The target was the periplasmic component of an ABC-type phosphate/phosphonate transport system from Alphaproteobacteria.

Target sequence: MHLVSIAMYVTARPLADATAEFWSFLRHELLQAGLTDLPEKLDQAVPYDEAWLRPDLLLSQTCGYPFATRLRGRVRLVATPVYDHPGCDGPLMRSFVIVRKNSSLRSLEDLRGTMAAINSPDSNSGSNLFRAAVAPLSQGGRFFDRIIETGSHGNSIAAVAEGRADSAAIDCVTYANIRRFDSDHVQEVRIIAETPKGPGLPFITSGDASDDRAFLLRRALRAAIKEPSLAAMRATLGLVDFSVLSEADYEPLLSLAGDALPPLKA

Starting nanobody, numbered sequentially along the chain: EVQLVESGGGLVQPGGSLTLSCAASGSISSLYAMAWYRQAPGKKRELVAGITDSGGTGYMDSVKGRFTISRDNAKNSVYLQMNSLRAEDTAVYYCAALDVSKVITMYWGQGTLVTVSS

This is the structural model for those sequences.
């Protein structure tokens, strides 16, 4: 039985239902094309970051920075989703820098010496793009006085809304999803800046996958874009297209690695 | 692809001044930030000064008040005016730029040597 795990943006019931409908359609297309041993349901048992390197992986979604770094040469790129949410530009997307609604902080420069929340240190959207946006304004080789790691973009929004951090950078698709489907904390924050763009969260398959498998996966993804009966599912996900980027399109993220940018914390 | 070319390095006595220049060329349309880094032998590369496209700046503590970063957006160039130079300022100075026309990309120059010595 193949492993299928699409979990990166599944943060609310409507998103879970839309993602399950998406997989049901893809599964039908792949069965018609002659693939076998396709699960009826998306995997919920394997942590999504462990799923990425499973030899039985058929399809998953990953983050651009892990894709460019620790997954490089070990997984196969299928396609990059194109979302139509604010902050997206084709397959490229920004993070929003947020503060609490009643905060006096109005610009990136105002954030110097304050406390920031990040979802994780290897997040492109929550950490690297934030670092890149503030790096030229650093004093004494640092920018923030303190960093907290929250584990998710939703937790970072909550930390800012509740005053446990002064600012965070939030993936624009995640921001749109939380604003639409779980809006309590988002109502208590405001956006003061957008980070530069990076490529979106690519869909991947096993590194051992044949060219034929990659082709069939891409064809199924494109069919889901064109299928009229999936219009409501696509609107729920904000999904409008797929772009077949290359590993070279993700390689610029390596330029942000190592000591290229001052650390967020000492 | 962006190329960065530094100039203005050299030998100078303690208390002296130098101006470093860096010009960006190639396939550029939007440079969010430009910066100067330096690396002394056996030490890690460190950010000396940065400047955004809107003129916001940052400086490392040991150079604040002595060094001034500026940029000319029309020429895609960045400058570092270094005054009151000290022996500890001896390093290879690297220009860096954050291009944001598409996917964010950091580019580096080849470096220019600054030696502060009697």
């Amino acid at each position: 039985m193949h492993l299928v795990s699409i979990a990166m943006y599944v943060t609310a019931r409507p998103l879970a239902d839309a993602t399950a409908e998406f997989w049901s359609f893809l599964r039908h297309e792949l069965l018609q094309a002659g693939l076998t041993d396709l699960p009826e349901k998306l995997d919920q048992a394997v942590p999504y970051d462990e799923a990425w390197l499973r030899p039985d992986l058929l399809l998953s979604q990953t983050c651009g920075y892990p894709f460019a770094t620790r997954l490089r040469g070990r997984v196969r790129l299928v396609a990059t989703p194109v979302y139509d949410h604010p902050g997206c530009d084709g397959p490229l997307m920004r993070s929003f820098v947020i503060v609490r609604k009643n905060s006096s902080l109005r610009s990136l420069e105002d954030l110097r010496g304050t406390m920031a929340a990040i979802n994780s240190p290897d997040s492109n959207s929550g950490s690297n793009l934030f670092r890149a946006a503030v790096a030229p304004l650093s004093q004494g080789g640092r920018f923030f006085d303190r960093i907290i790691e929250t584990g998710s973009h939703g937790n970072s929004i909550a930390a800012v809304a509740e005053g446990r951090a002064d600012s965070a950078a939030i993936d624009c698709v995640t921001y749109a999803n939380i604003r639409r489907f779980d809006s309590d904390h988002v109502q208590e924050v405001r956006i003061i800046a957008e980070t530069p763009k990076g490529p979106g969260l690519p869909f991947i398959t096993s590194g051992d996958a044949s060219d034929d498998r990659a082709f069939l996966l891409r064809r199924a993804l494109r069919a889901a874009i064109k299928e009229p009966s999936l219009a409501a599912m696509r609107a729920t996900l904000g999904l409008v297209d797929f772009s077949v980027l290359s590993e070279a399109d993700y390689e610029p993220l390596l330029s942000l690695a190592g000591d290229a940018l001052p650390p967020l914390k000492a | 692809e962006v190329q960065l070319v530094e100039s203005g390095g050299g030998l100078v006595q303690p208390g002296g001044s130098l101006t470093l220049s860096c010009a960006a060329s190639g396939s550029i349309s939007s440079l969010y930030a430009m910066a100067w880094y330096r690396q002394a032998p056996g030490k890690k590369r460190e950010l000396v000064a940065g400047i955004t496209d809107s003129g916001g700046t940052g400086y490392m503590d040991s150079v604040k008040g002595r060094f001034t970063i500026s940029r000319d957006n029309a020429k895609n160039s960045v400058y570092l005016q270094m005054n009151s130079l000290r022996a500890e300022d001896t390093a290879v100075y690297y220009c860096a730029a954050l291009d944001v026309s598409k996917v964010i990309t950091m580019y580096w120059g080849q470096g220019t040597l600054v030696t502060v010595s009697s």

None of these binders was made or tested, and all structures and binding effects are predictions.

The first swap, V103Y, changed a valine in the binder's CDR3 loop that rested against the target's Pro199 and Pro252. Following it, the target was predicted to be bound far worse than by the parent, the best design so far. No reliable binding pose emerged. Tyrosine's ring was probably too large for the space by the two prolines.

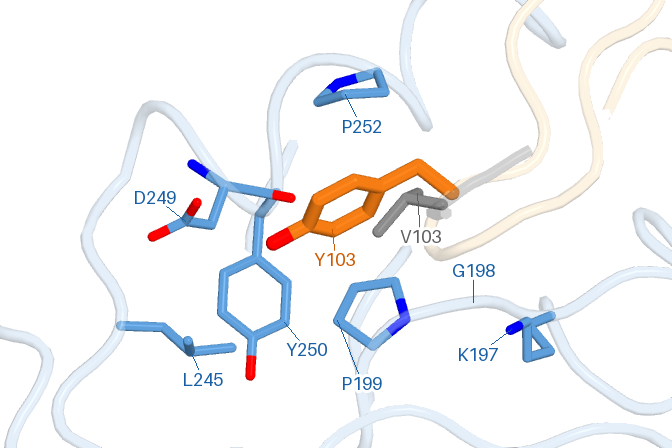
V103Y overlaid on the parent's pose near target Pro199 and Pro252, with the old side chain gray, the new one orange and target residues blue. Here and below, any dashes link polar atoms that lie close in one sampled model; the text follows the consensus of the predictions, so the two can differ.

T52D put a negative charge in CDR2, where threonine had touched the target's Pro136 and Leu137. The swap compromised predicted affinity. The binder adopted a different pose, with Asp52 against the target's Pro262. Burying a carboxylate on a nonpolar patch is costly, which may explain the move.

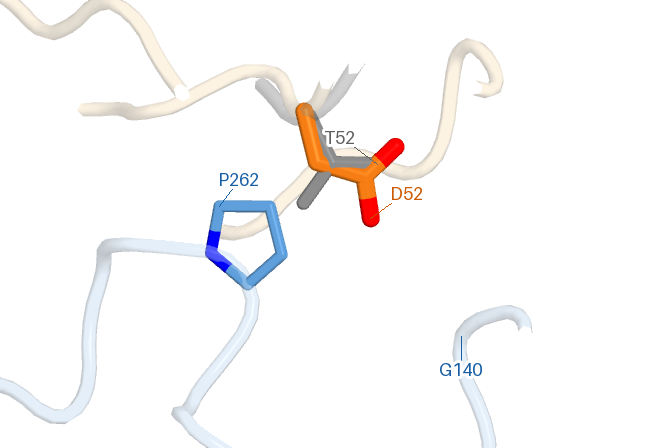
T52D near target Gly140 and Pro262, with the parent overlaid on the variant's pose.

The next variant paired T52W, at that same patch, with I104W in CDR3. Ile104 had nestled against the target's Leu129, Pro196 and Leu256 and formed a backbone-to-backbone hydrogen bond with its Lys197. This variant's computed affinity was far lower than the parent's, and it had no dependable pose. Either tryptophan could have crowded the interface, so neither could be blamed alone.

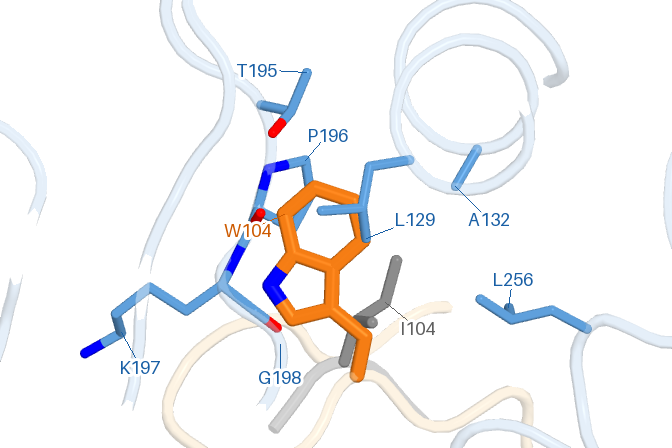
I104W overlaid on the parent's pose, among target Leu129, Pro196, Lys197 and Leu256.

T105R replaced a CDR3 threonine that lay against the target's Pro252. With this swap, the target was expected to be bound better, and the variant became the parent. Arg105 kept the proline contact, perhaps covering the ring better with its long hydrocarbon stem. Elsewhere, the binder's Asp61 gained a salt bridge to the target's Arg142, while binder Met106 lost touch with target Leu261. The arginine made no salt bridge itself, so the benefit may have been partly indirect.

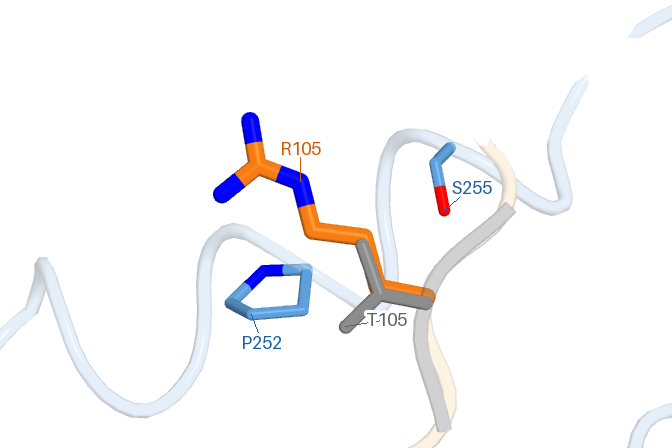
T105R beside target Pro252 and Ser255.

L98V shortened a CDR3 leucine that reached the target's Ala132. The swap sharply reduced modelled affinity. Val98 made no lasting contact with the target. Although also hydrophobic, valine is a carbon shorter and apparently could not span the gap.

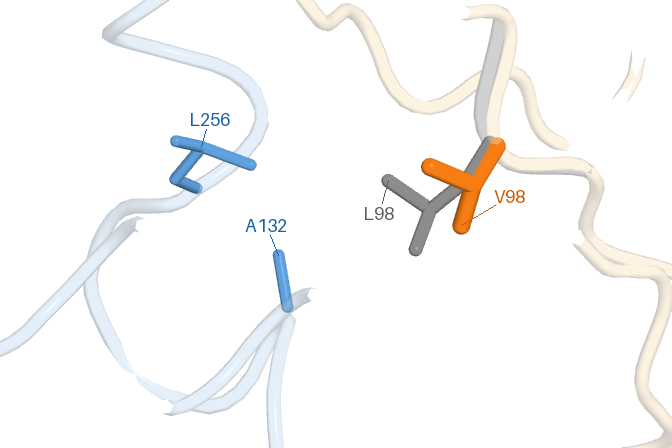
L98V with target Ala132 and Leu256.

G58N and M106L came together. In CDR2, Gly58 had shared a backbone hydrogen bond with the target's Pro136. In CDR3, Met106 had touched the target's Ser255 and Ala260, with its backbone bonded to the serine. The variant's predicted affinity was far below the parent's. It docked differently, with Asn58 touching target Asp259 and hydrogen-bonding to its backbone, and Leu106 meeting target Pro252. A side chain at 58 or a branched one at 106 may have upset the original fit.

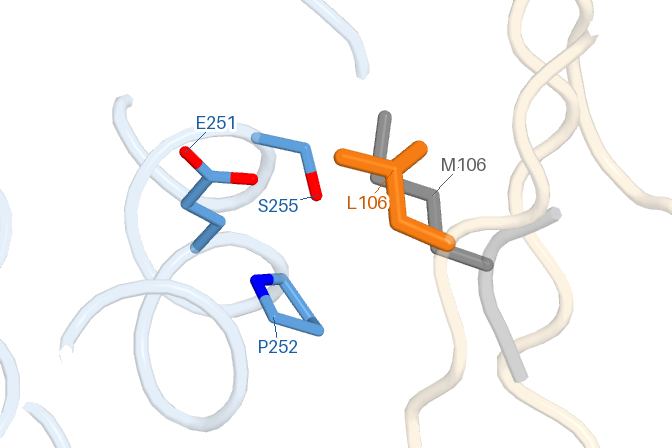
M106L near target Glu251, Pro252 and Ser255, with the parent overlaid on the variant's pose.

Another pair combined Y32R in CDR1 with R105T, which restored threonine where arginine had met the target's Pro252. Tyr32 had lain against the target's Ala133 and Pro136 and hydrogen-bonded to the alanine's backbone. After both swaps, the target was predicted to be bound far worse, and no trustworthy pose was found. Undoing T105R presumably explained part of the loss, and trading an aromatic ring for a charge on a nonpolar surface may have added to it.

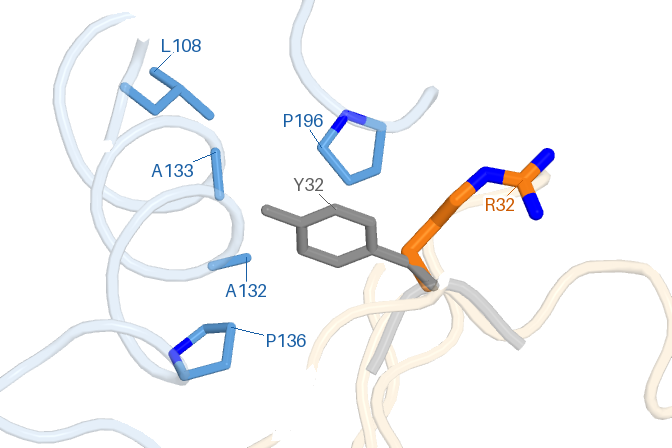
Y32R overlaid on the parent's pose, near target Ala133, Pro136 and Pro196.

G56I added a side chain to a CDR2 glycine that only grazed the target's Glu109 and Leu137. The swap weakened predicted binding. Ile56 settled against that leucine, but the binder's Thr52 lost its own contact there. Isoleucine branches right next to the backbone and may have sat awkwardly in this loop.

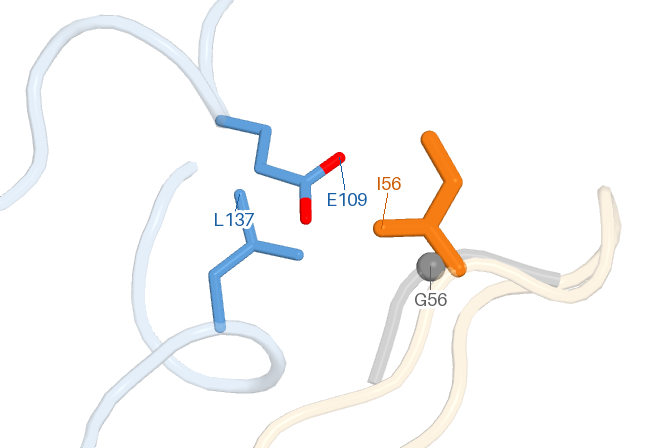
G56I beside target Glu109 and Leu137.

R105I exchanged the binder's arginine on target Pro252 for a shorter, hydrophobic residue. Compared with the parent's, this variant's computed affinity was far lower. The pose shifted and Ile105 only brushed the proline. Binder Ile104 gained a contact with target Lys197, but the binder's Asp61 lost its salt bridge and its Val103 came away from both target prolines. Like threonine, isoleucine branches close to the backbone, so arginine's length and flexibility may have helped seat the loop.

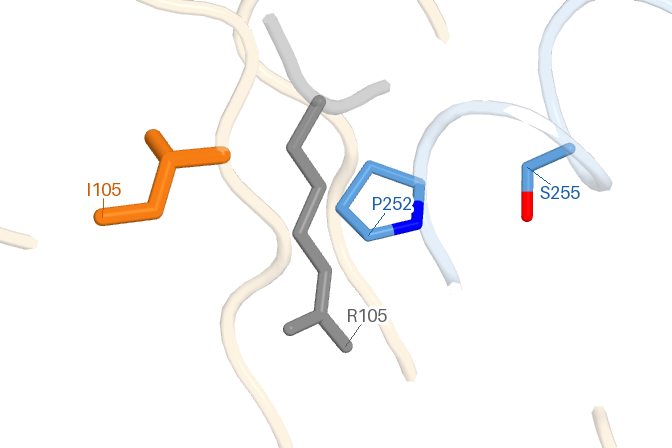
R105I beside target Pro252 and Ser255.

I104H placed histidine where the binder's isoleucine had met the target's Leu129, Pro196 and Leu256. Following the swap, the target was expected to be bound far worse than by the parent. The variant could not be placed with confidence. A polar, flat ring probably suited this greasy hollow poorly, in line with the earlier variant that carried tryptophan here.

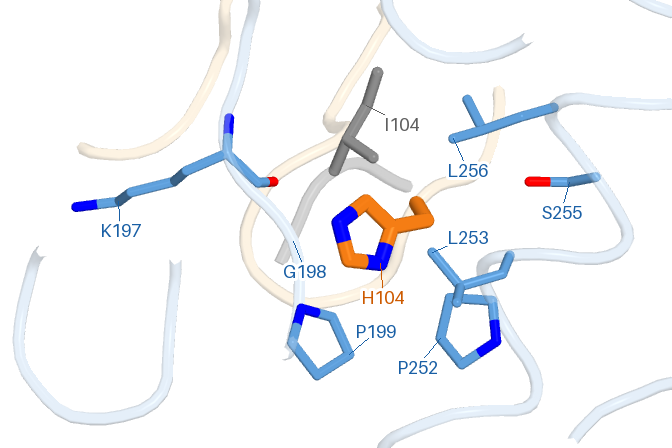
I104H with target Lys197, Pro199, Pro252 and Leu256.

G58L changed only the CDR2 glycine whose backbone bonded to the target's Pro136. It severely compromised predicted affinity and left no convincing pose. The binder's backbone seemed to run too close to the target here to leave room for leucine.

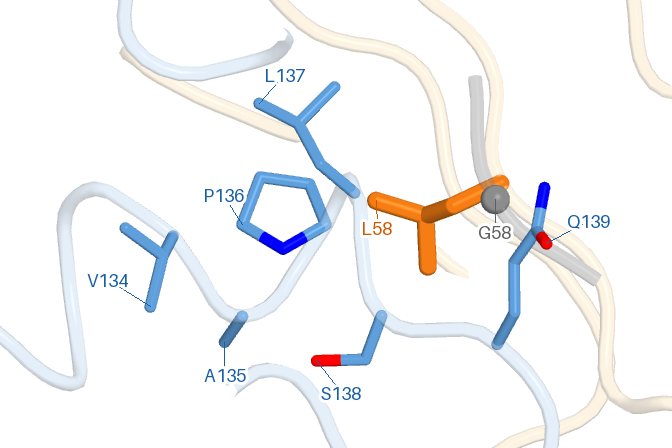
G58L overlaid on the parent's pose, near target Pro136, Leu137 and Ser138.

G50L enlarged another CDR2 glycine, one in only faint contact with the target's Pro136. The variant's modelled affinity was lower than the parent's. The binder took up a different pose, with Leu50 against the target's Ser255 and Leu261. The added bulk likely pushed CDR2 off its usual seat.

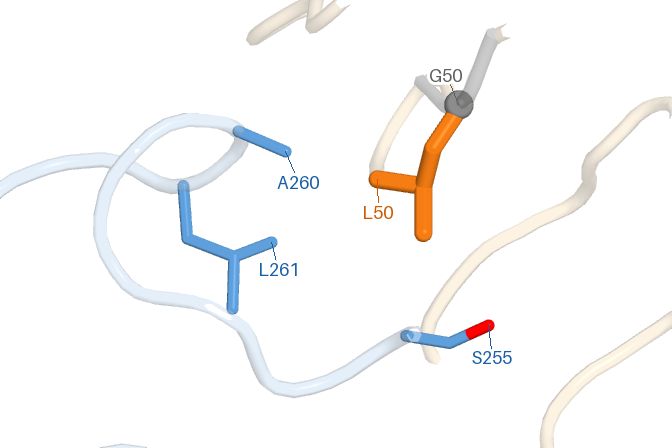
G50L near target Ser255, Ala260 and Leu261, with the parent overlaid on the variant's pose.

G56L returned to the binder glycine that skimmed the target's Glu109 and Leu137. With this swap, the target was predicted to be bound about as well as by the parent, which was retained. Leu56 touched both target residues, while binder Thr52 again lost its leucine contact, suggesting an even trade. Leucine branches farther from the backbone than isoleucine, which may be why it was better tolerated.

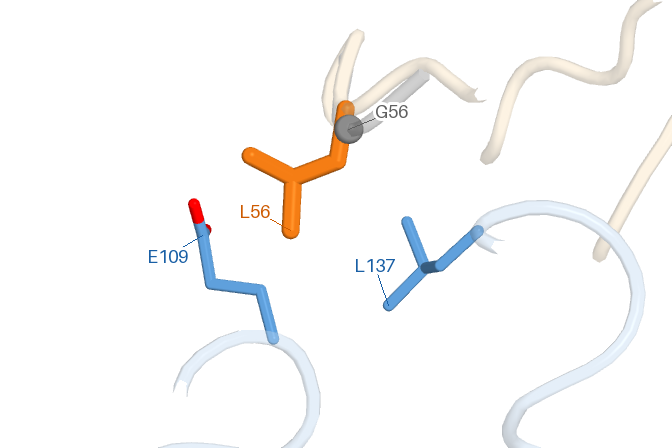
G56L beside target Glu109 and Leu137.

V100E introduced an acid in CDR3, where valine had leaned on the target's Pro196. The swap boosted predicted affinity and was carried forward alongside T105R. Glu100 preserved the proline contact and formed a salt bridge with the target's Arg94, the likeliest source of the gain. Other contacts also changed: binder Tyr32 reached target Pro196, and binder Leu98 and Met106 reached target Leu261. The binder's Val103 and Ile104 lost the target's Leu92 and Leu256, respectively.

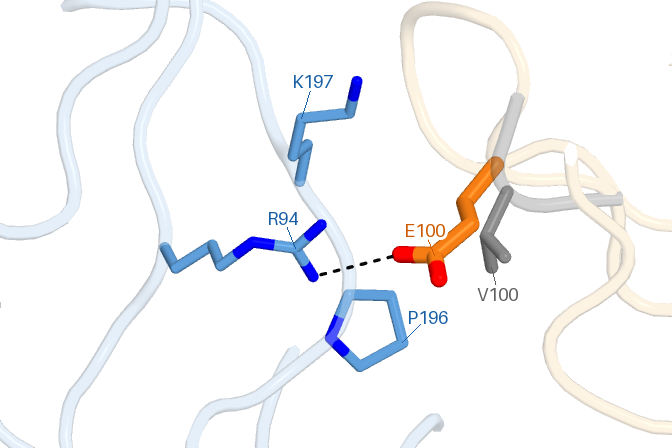
V100E with target Arg94, Pro196 and Lys197.

T52I and T57D altered two CDR2 threonines. Thr52 had rested on the target's Pro136 and Leu137, and the backbone of Thr57 had hydrogen-bonded to the target's Arg112. This variant's computed affinity was higher, making it the new parent. Both new residues kept those contacts. Binder Leu47 also met target Pro136, and the backbone of binder Glu100 bonded to target Lys197, though Gly58 in CDR2 lost its hydrogen bond. Isoleucine plausibly matched the nonpolar patch better, and aspartate may have benefited from the nearby arginine's charge, but neither swap was tried alone.

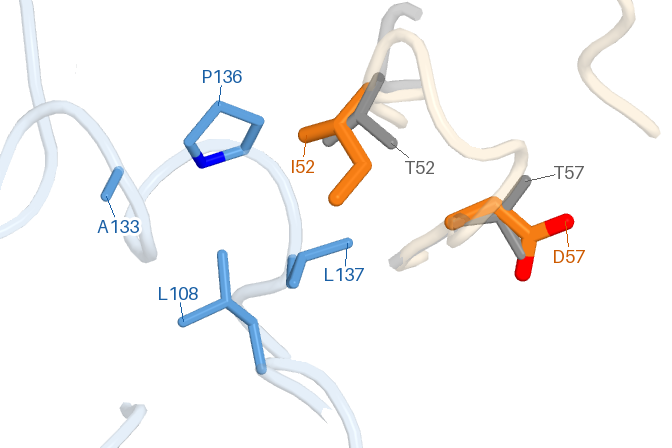
The T52I and T57D variant, with target Leu108, Ala133, Pro136 and Leu137.

D57W in CDR2 was combined with S101K in CDR3. Both old residues had made hydrogen bonds through their backbones, Asp57 to the target's Arg112 and Ser101 to the target's Lys197. Following these swaps, the target was expected to be bound worse than by the parent. Trp57 kept its bond, whereas Lys101 had no stable contact. The lost bond could have mattered, as could making the binder more positive near two basic target residues.

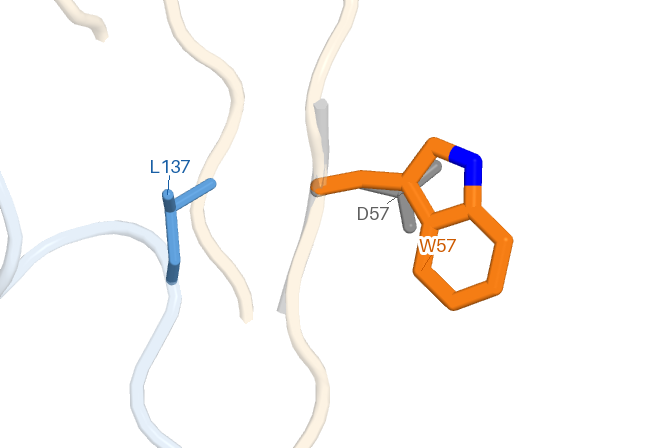
D57W beside target Leu137.

G50I and G58Y replaced two CDR2 glycines. Both had lightly brushed the target's Pro136, and Gly58 had also skirted its Arg112, Leu137 and Ser138. Together, the swaps greatly reduced predicted affinity. The binder sat differently, with Ile50 on target Pro136 and Tyr58 on target Glu109. Their effects could not be separated, but crowding would fit the earlier results at both positions.

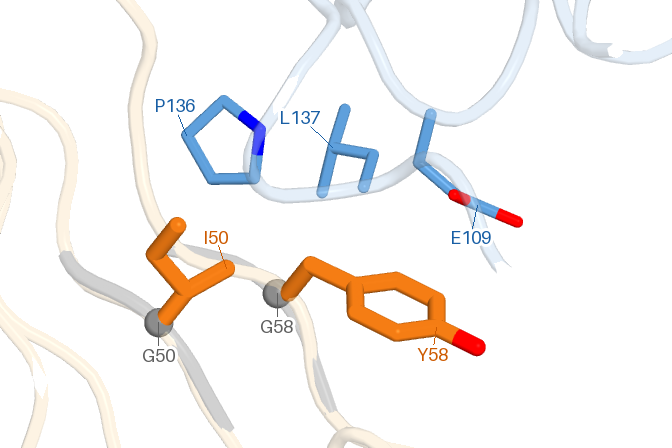
G58Y and G50I near target Glu109, Pro136 and Leu137, with the parent overlaid on the variant's pose.

The best design overall carried T52I, T57D, V100E and T105R. It was predicted to bind far better than the starting nanobody, and its interface was modelled with confidence.

Final sequence: EVQLVESGGGLVQPGGSLTLSCAASGSISSLYAMAWYRQAPGKKRELVAGIIDSGGDGYMDSVKGRFTISRDNAKNSVYLQMNSLRAEDTAVYYCAALDESKVIRMYWGQGTLVTVSS

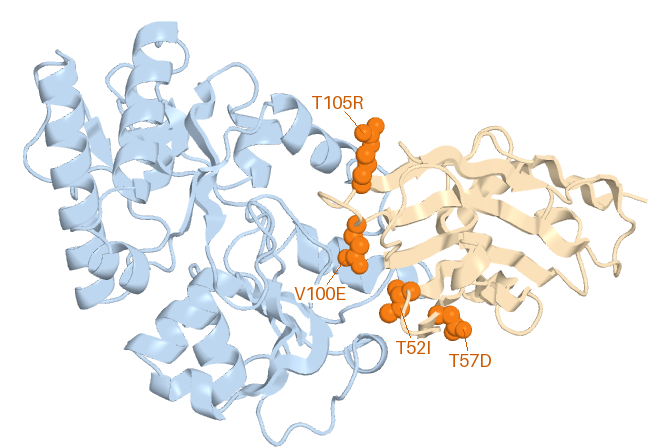
The whole final complex, with the target pale blue, the binder pale orange and side chains that differ from the start as orange spheres.

The predictions favored a binder whose CDR3 fitted closely against the target's nonpolar surface. That meant a compact Val103 by target Pro199 and Pro252, an aliphatic Ile104 by target Pro196 and Leu256, and leucine's reach at 98. Charged residues helped at two CDR3 positions where they could also lie against a proline: Glu100, which paired with target Arg94, and Arg105, which outperformed threonine and isoleucine.

In CDR2, the preferred combination was a medium-sized hydrophobic Ile52 on target Pro136 and Leu137, together with Asp57 near target Arg112. The binder's Tyr32 and Met106 supplied both packing and hydrogen bonds, though neither was changed alone. Its framework residues Tyr37, Leu47 and Trp108, never varied, met the target around Ala260 and Pro262.

The predictions also favored keeping glycine at binder positions 50 and 58, and showed no gain from the larger side chains tried at 56. They argued against rings at 103 or 104, an acid at 52, a shorter side chain at 98, and the pairing of tryptophan at 57 with lysine at 101.